Mutating a nanobody against a Paenibacillus zinc-finger protein

The target is a zinc-finger domain-containing protein from Paenibacillus, or possibly one domain of it. The site is mostly helical, with hydrophobic side chains set among charged and polar ones.

Target sequence: MKAEVRRERVKLLMEIDRIQQPCDGCRTRAHFNNLKDATGLSHACKACPVGKKLSQYGNKLLKLT

Starting nanobody: QVQLVESGGGLVQAGGSLRLSCAASGSIFSTNDIGWYRQAPGKQRELVAAIVARYFGIYADSVKGRFTISRGNAKNTVYLQMNSLSVEDTAVYYCAANTRGLDADYDDPEEYDYWGQGTQVTVSS

Co-folded model of the target and the binder:
Amino acid sequence: MKAEVRRERVKLLMEIDRIQQPCDGCRTRAHFNNLKDATGLSHACKACPVGKKLSQYGNKLLKLT
Amino acid sequence: QVQLVESGGGLVQAGGSLRLSCAASGSIFSTNDIGWYRQAPGKQRELVAAIVARYFGIYADSVKGRFTISRGNAKNTVYLQMNSLSVEDTAVYYCAANTRGLDADYDDPEEYDYWGQGTQVTVSS
């Protein structure tokens, strides 16, 4: 049954990867990286539509441990 | 054929901050896990934080809210911003990466194929 949990984790990670593809060219990410401001980057990403969609996936990953 | 170079360690007073950097040379794809482990004297190496999938950070409970992992503008660079440091954070910090993609068990150190040399972080009271 560890294999079943591992497969479900992989499915969630694949979806996270797909949802985050638009972030590859994100100017906000580049801006905060240039400032060396990781905390600001984290806050900005949580407020963006991609980050809001991802919040449910983080909770699901924690439940699979 | 991946080499990892850590930087940014040093001596800092409790309550202070450090920013660790890890630069990977060689082929790292956006789906590979890359993250930070630490080892204090007499203790086992433990996961601190990792980027899993493209940009998604995961954290050990002991560092949540204090540490922030991020991927740099170059996708082969990862940073660990460490705030509110305490003596319990004193350890050698290792950057680690796997090339197994999303199927890797990101919280198992045996699943990471590449490790840096380590950088010492010392927090004084």

Numbering is sequential along each chain, with no antibody scheme. The nanobody's CDR2 lies against target L13, I16, D17, Q20 and D24, its CDR3 against target R6, R9, L13 and M14, and part of its framework near target N33. Nothing here is measured: the structures are predicted, and each mutation's effect is inferred from the computed interface. Every design is made from, and compared with, the best one so far, called the parent sequence.

1. R54L+Y55R+L102W is strongly disfavored by the calculation. In the parent sequence, R54 of CDR2 forms salt bridges with target D17 and D24, its neighbor Y55 hydrogen-bonds to target D24, and L102 of CDR3 rests on target L13 and M14. The mutant cannot be placed reliably, so its contacts are unknown. Removing the salt bridges and putting a positive charge near target R29 could both hurt.

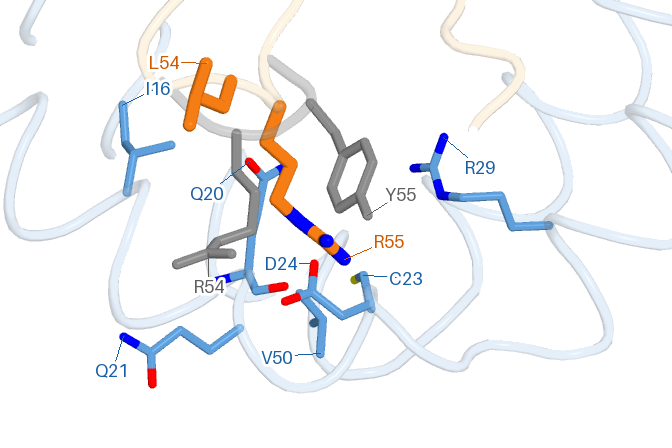
Y55R and R54L laid onto the parent pose near target Q20, D24 and R29, with old side chains gray, new ones orange and target residues blue. The close-ups each come from a single predicted structure, whose polar contacts are dashed; the text goes by what most predictions agree on, which may be fewer bonds.

2. The calculation disfavors Y55F+D105P+E111D. F55 still lies against target Q20, C23 and R29, but has no hydroxyl to offer target D24. In CDR3, P105 trades the salt bridge with target R9 for contact with target R6, and the shorter D111 no longer pairs with that arginine. Each mutation removes a polar interaction, so the cost may be shared.

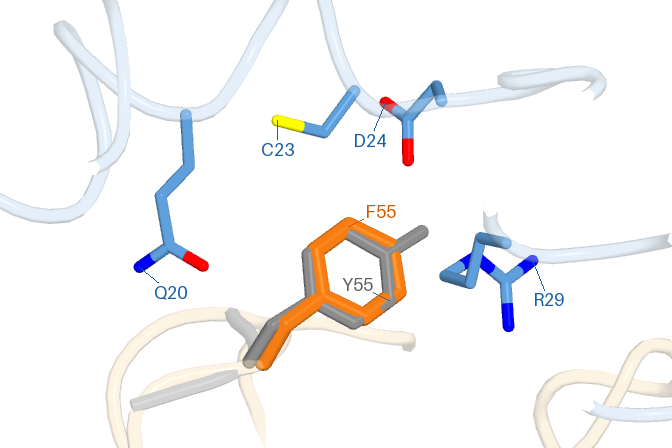
Y55F beside target Q20, C23, D24 and R29.

3. R54H+D103L+E111Q is heavily disfavored, and the model finds no dependable arrangement for it. Histidine is shorter than arginine and mostly neutral, so it probably cannot span target D17 and D24. Q111 also lacks the charge that paired with target R6, a residue that binder D103 held through its backbone.

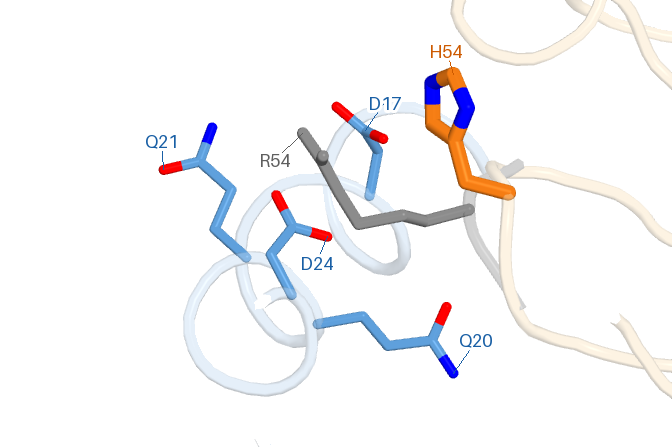
R54H laid onto the parent pose among target D17, Q20, Q21 and D24.

4. With R54Y+F56M, the design is strongly disfavored and its placement is uncertain. Tyrosine preserves bulk at binder position 54 but no positive charge. Methionine replaces a rigid ring that sat on target I16, G58 and L61 with a flexible chain. Either could loosen CDR2's hold.

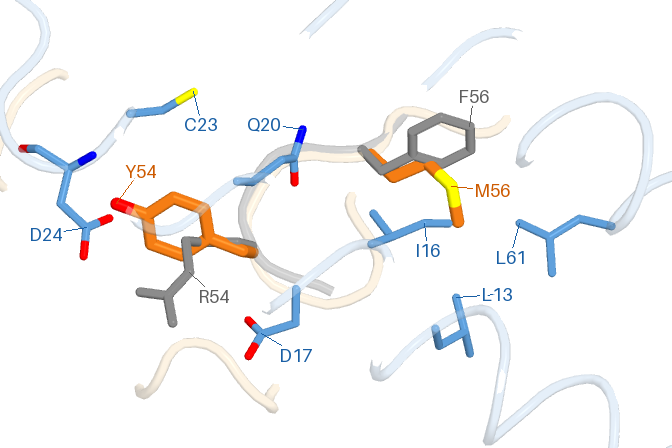
F56M and R54Y laid onto the parent pose near target I16, D17, D24 and L61.

5. Y55F+Y106V is disfavored by a wide margin. F55 again gives up the hydrogen bond to target D24. In CDR3, Y106 lay across target R9 and L13, whereas valine only grazes that arginine, and binder D107 loses its salt bridge to it. The large ring may therefore support the neighboring loop as well as cover the helix.

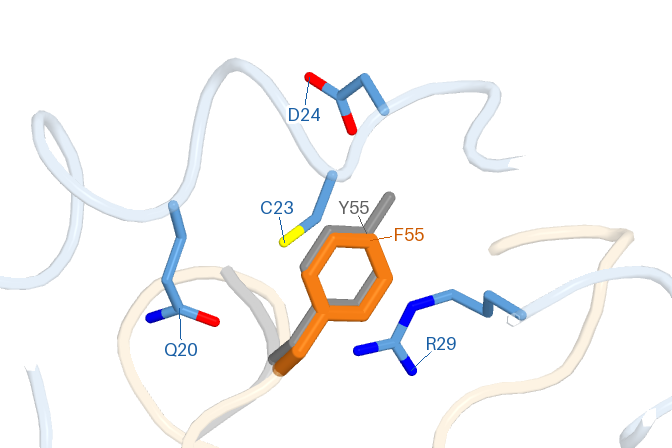
Y55F with target Q20, C23, D24 and R29.

6. The calculation strongly disfavors R54D+Y55K+D105N, and yields no trustworthy complex. In the parent geometry, D54 would face the like charges of target D17 and D24, and K55 would replace a ring that lay against target R29. N105 also forfeits the charge that paired with target R9. Electrostatic mismatch is a plausible reading.

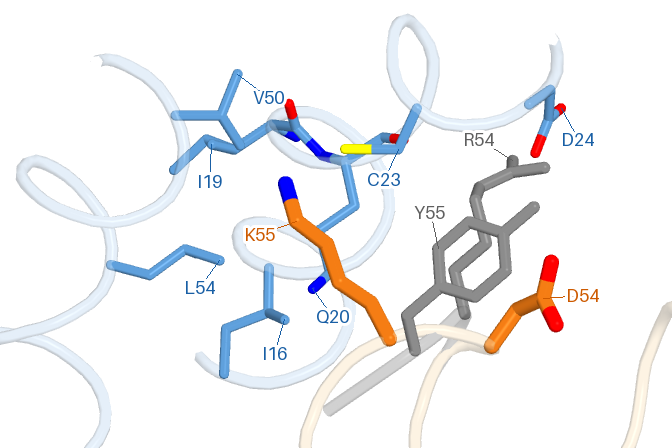
Y55K and R54D laid onto the parent pose near target I16, Q20, C23 and D24.

7. L102V+Y106R, both in CDR3, comes out disfavored. V102 touches target V10 and L13 but leaves target M14, and R106 keeps only target L13. The salt bridges from binder D105 and D107 to target R9, and from binder E111 to target R6, all disappear. An added arginine may sit poorly beside this basic patch, and new contacts from binder F56 do not appear to compensate.

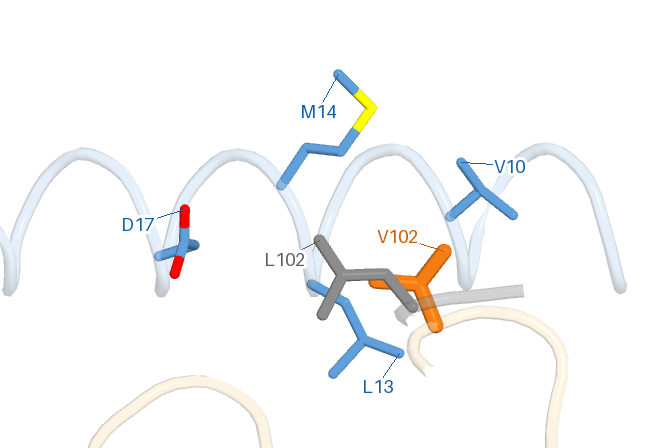
L102V beside target V10, L13, M14 and D17.

8. V52P+D103N+E111Y is strongly disfavored by the calculation. Binder V52 had touched target L13, while binder D103 and E111 engaged target R6. Proline could distort the start of CDR2, and tyrosine cannot reproduce a salt bridge, but without a reliable model of the complex these remain guesses.

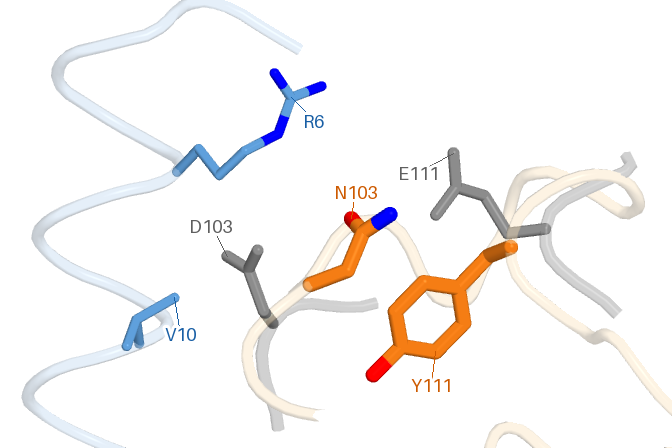
D103N and E111Y near target R6 and V10.

9. G57T+L102Y is favored by the calculation and becomes the parent sequence. Y102 retains leucine's contacts with target L13 and M14, reaches target V10 and hydrogen-bonds to target D17. Tyrosine suits such a spot, where a hydrophobic surface borders a carboxylate. T57 in CDR2 makes no lasting contact, but the adjacent F56 gains a backbone hydrogen bond to target Q20, so replacing glycine may also help by steadying the loop.

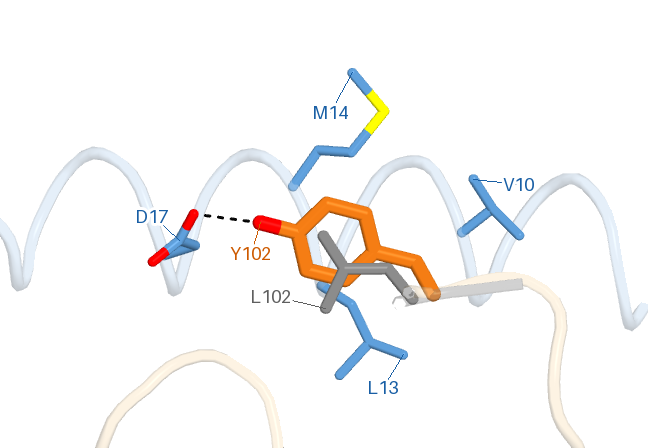
L102Y beside target V10, L13, M14 and D17.

10. The calculation favors V52I+A53V+D105Y, and all three are carried forward. I52 stays on target L13 and V53 on target I16 and D17, each with more hydrophobic bulk, although alanine's backbone hydrogen bond to target Q20 is lost. Y105 keeps contact with target M1 and gives up the salt bridge to target R9. Meanwhile binder A104 settles against target R6 and R9, hydrogen-bonding to the latter through backbone. Fuller CDR2 packing or the reseated CDR3 could explain the gain.

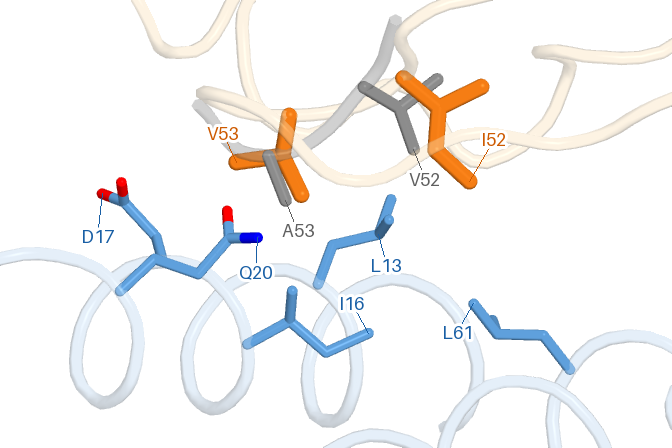
A53V and V52I near target L13, I16, D17 and Q20.

11. D33S+D103Y is favored too, giving a new parent sequence. Position 33 in CDR1 has no persistent target contact before or after, and position 103 in CDR3 only brushes target L13 with either side chain. The contacts do not explain this result. Removing two negative charges might act indirectly, for instance on loop shape.

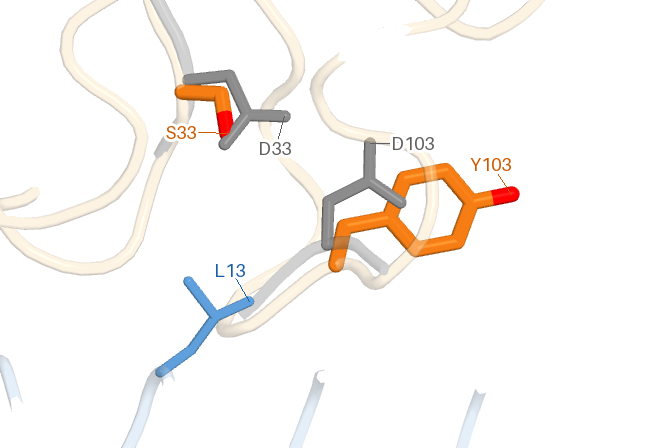
D103Y and D33S with target L13.

12. I52V+F56M+Y105W is heavily disfavored. The F56 ring had covered target I16, L54, Y57, G58 and L61, of which methionine keeps only I16 and G58. The smaller V52 merely skims target L13 and L61. W105 reaches target L64 and T65, but binder A104 loses its packing against target R6 and R9. Thinner hydrophobic contact in CDR2 is a likely contributor.

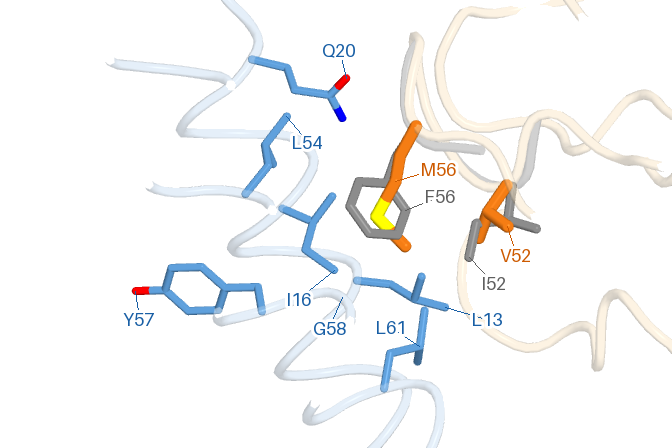
F56M and I52V against target L13, I16, L54, Y57, G58 and L61.

13. The calculation strongly disfavors I52W+V53K. W52 spreads over target L13, I16 and D17, while K53 touches only target D17, without a salt bridge, abandoning valine's hydrophobic contacts. Next door, binder R54 loses its hydrogen bond to the backbone of target D17 and its contact with target Q21. The larger side chains seem to push CDR2 out of its fit.

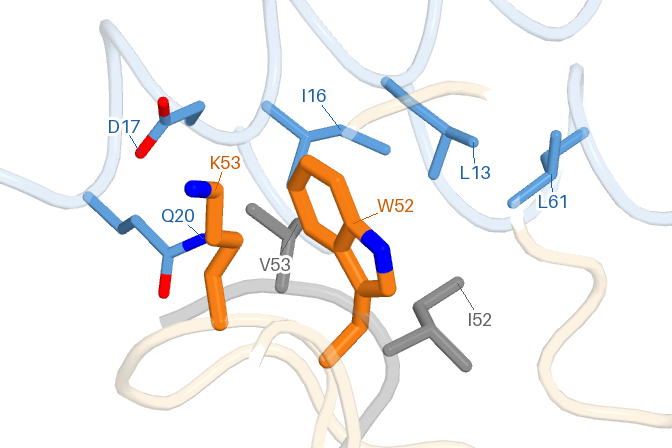
V53K and I52W near target L13, I16, D17 and Q20.

14. F56V+Y102G+Y103F is disfavored by a wide margin. V56 reaches target I16 and L54 but loses target Y57, G58 and L61, along with the backbone hydrogen bond to target Q20. G102 keeps none of tyrosine's contacts. F103 sits more firmly on target L13, which apparently cannot offset the removal of an aromatic ring from each loop.

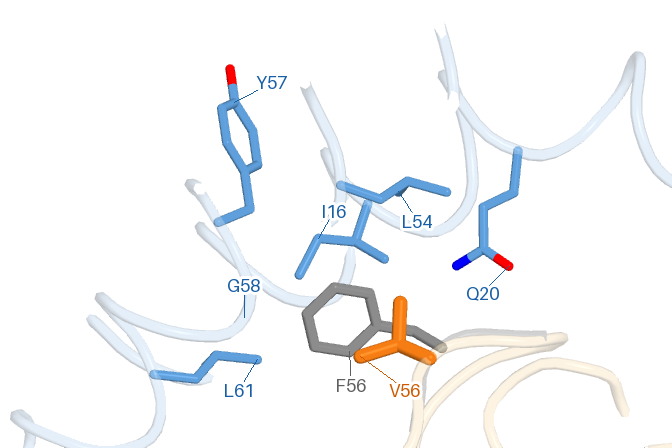
F56V with target I16, Q20, L54, Y57, G58 and L61.

15. For Y55G+T57A+N98D, the calculation is strongly unfavorable and the position of the nanobody is left in doubt. Neither binder T57 nor N98 in CDR3 had a stable target contact. Suspicion thus falls on losing Y55, with its ring on target Q20, C23 and R29 and its hydrogen bond to target D24, though the other mutations could alter the loops.

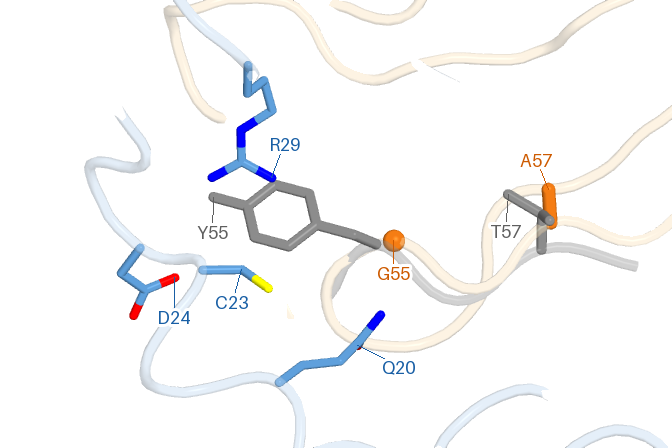
Y55G and T57A near target Q20, C23, D24 and R29.

16. Y102N+A104Y is disfavored by the calculation. N102 no longer holds target L13, M14 or D17, presumably being too short and polar. Y104 preserves alanine's contacts with target R6 and R9 and adds target V10, but binder Y105 comes off target R6 and binder Y106 off target L13. The added ring may gain its place at its neighbors' expense.

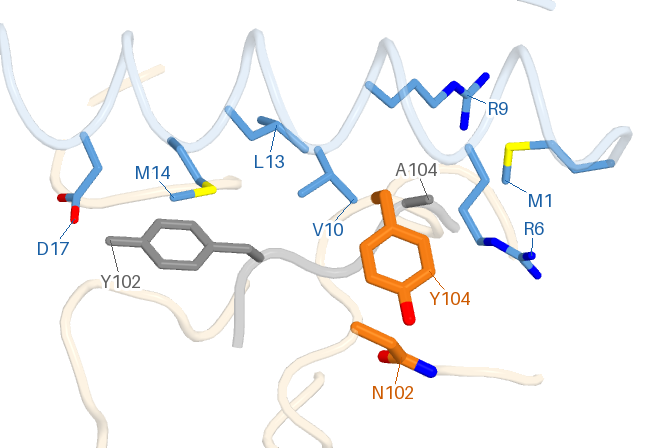
A104Y and Y102N along target R6, R9, V10, L13, M14 and D17.

17. The calculation strongly disfavors Y102L+Y106F. L102 still covers target L13 and M14 but loses both the packing and the hydrogen bond at target D17. F106 keeps target R9 and L61 while leaving target L13, and binder F56 slips off target L61. The result suggests that hydrophobic contact alone is not enough here, although it cannot tell us which tyrosine matters more.

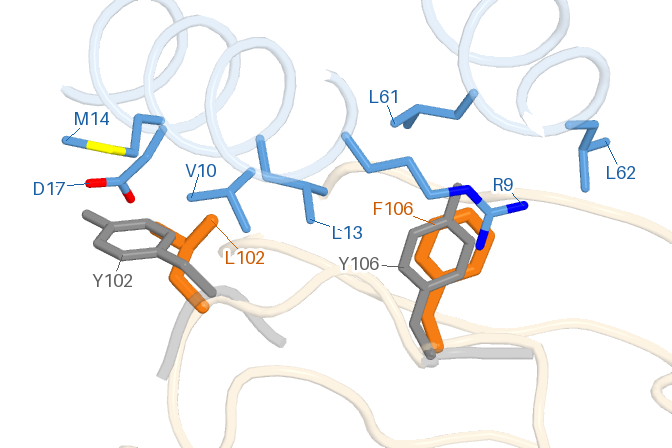
Y102L and Y106F near target R9, L13, M14, D17 and L61.

The best overall is design 11, which carries D33S+V52I+A53V+G57T+L102Y+D103Y+D105Y. The calculation strongly favors it over the starting nanobody and predicts its interface with confidence.

Final sequence: QVQLVESGGGLVQAGGSLRLSCAASGSIFSTNSIGWYRQAPGKQRELVAAIIVRYFTIYADSVKGRFTISRGNAKNTVYLQMNSLSVEDTAVYYCAANTRGYYAYYDDPEEYDYWGQGTQVTVSS

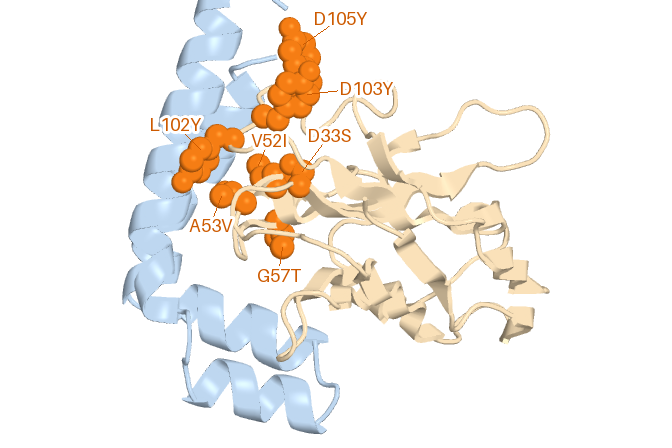
The whole final complex, with the target pale blue, the binder pale orange and side chains that differ from the start as orange spheres.

Against this target, the predictions favor a CDR2 built around R54, Y55 and F56. These supply a long cation for target D17 and D24, a ring that lies on target Q20, C23 and R29 with a hydroxyl for target D24, and a hydrophobic ring for the patch around target I16 and L61. Every design that altered one of them was disfavored, though always with other mutations present. Binder positions 52 and 53 do well with modest branched side chains, isoleucine and valine, over target L13 and I16. The framework, never varied, adds polar contacts from R71 and N73 around target N33, and from K75 to target D24.

In CDR3, the predictions favor tyrosine at 102 to link target L13 and M14 with target D17, and tyrosine at 106 across target R9, L13 and L61. The best design meets target R6 and R9 with a small A104, an aromatic Y105 and an acidic D107, so the starting acids at 103 and 105 appear dispensable. No mutation was tested alone, which makes each preference an inference. On that basis, avoid removing the positive charge at binder position 54, shrinking the contacting aromatics, putting proline or very large residues at the start of CDR2, and placing cations next to the target's arginines.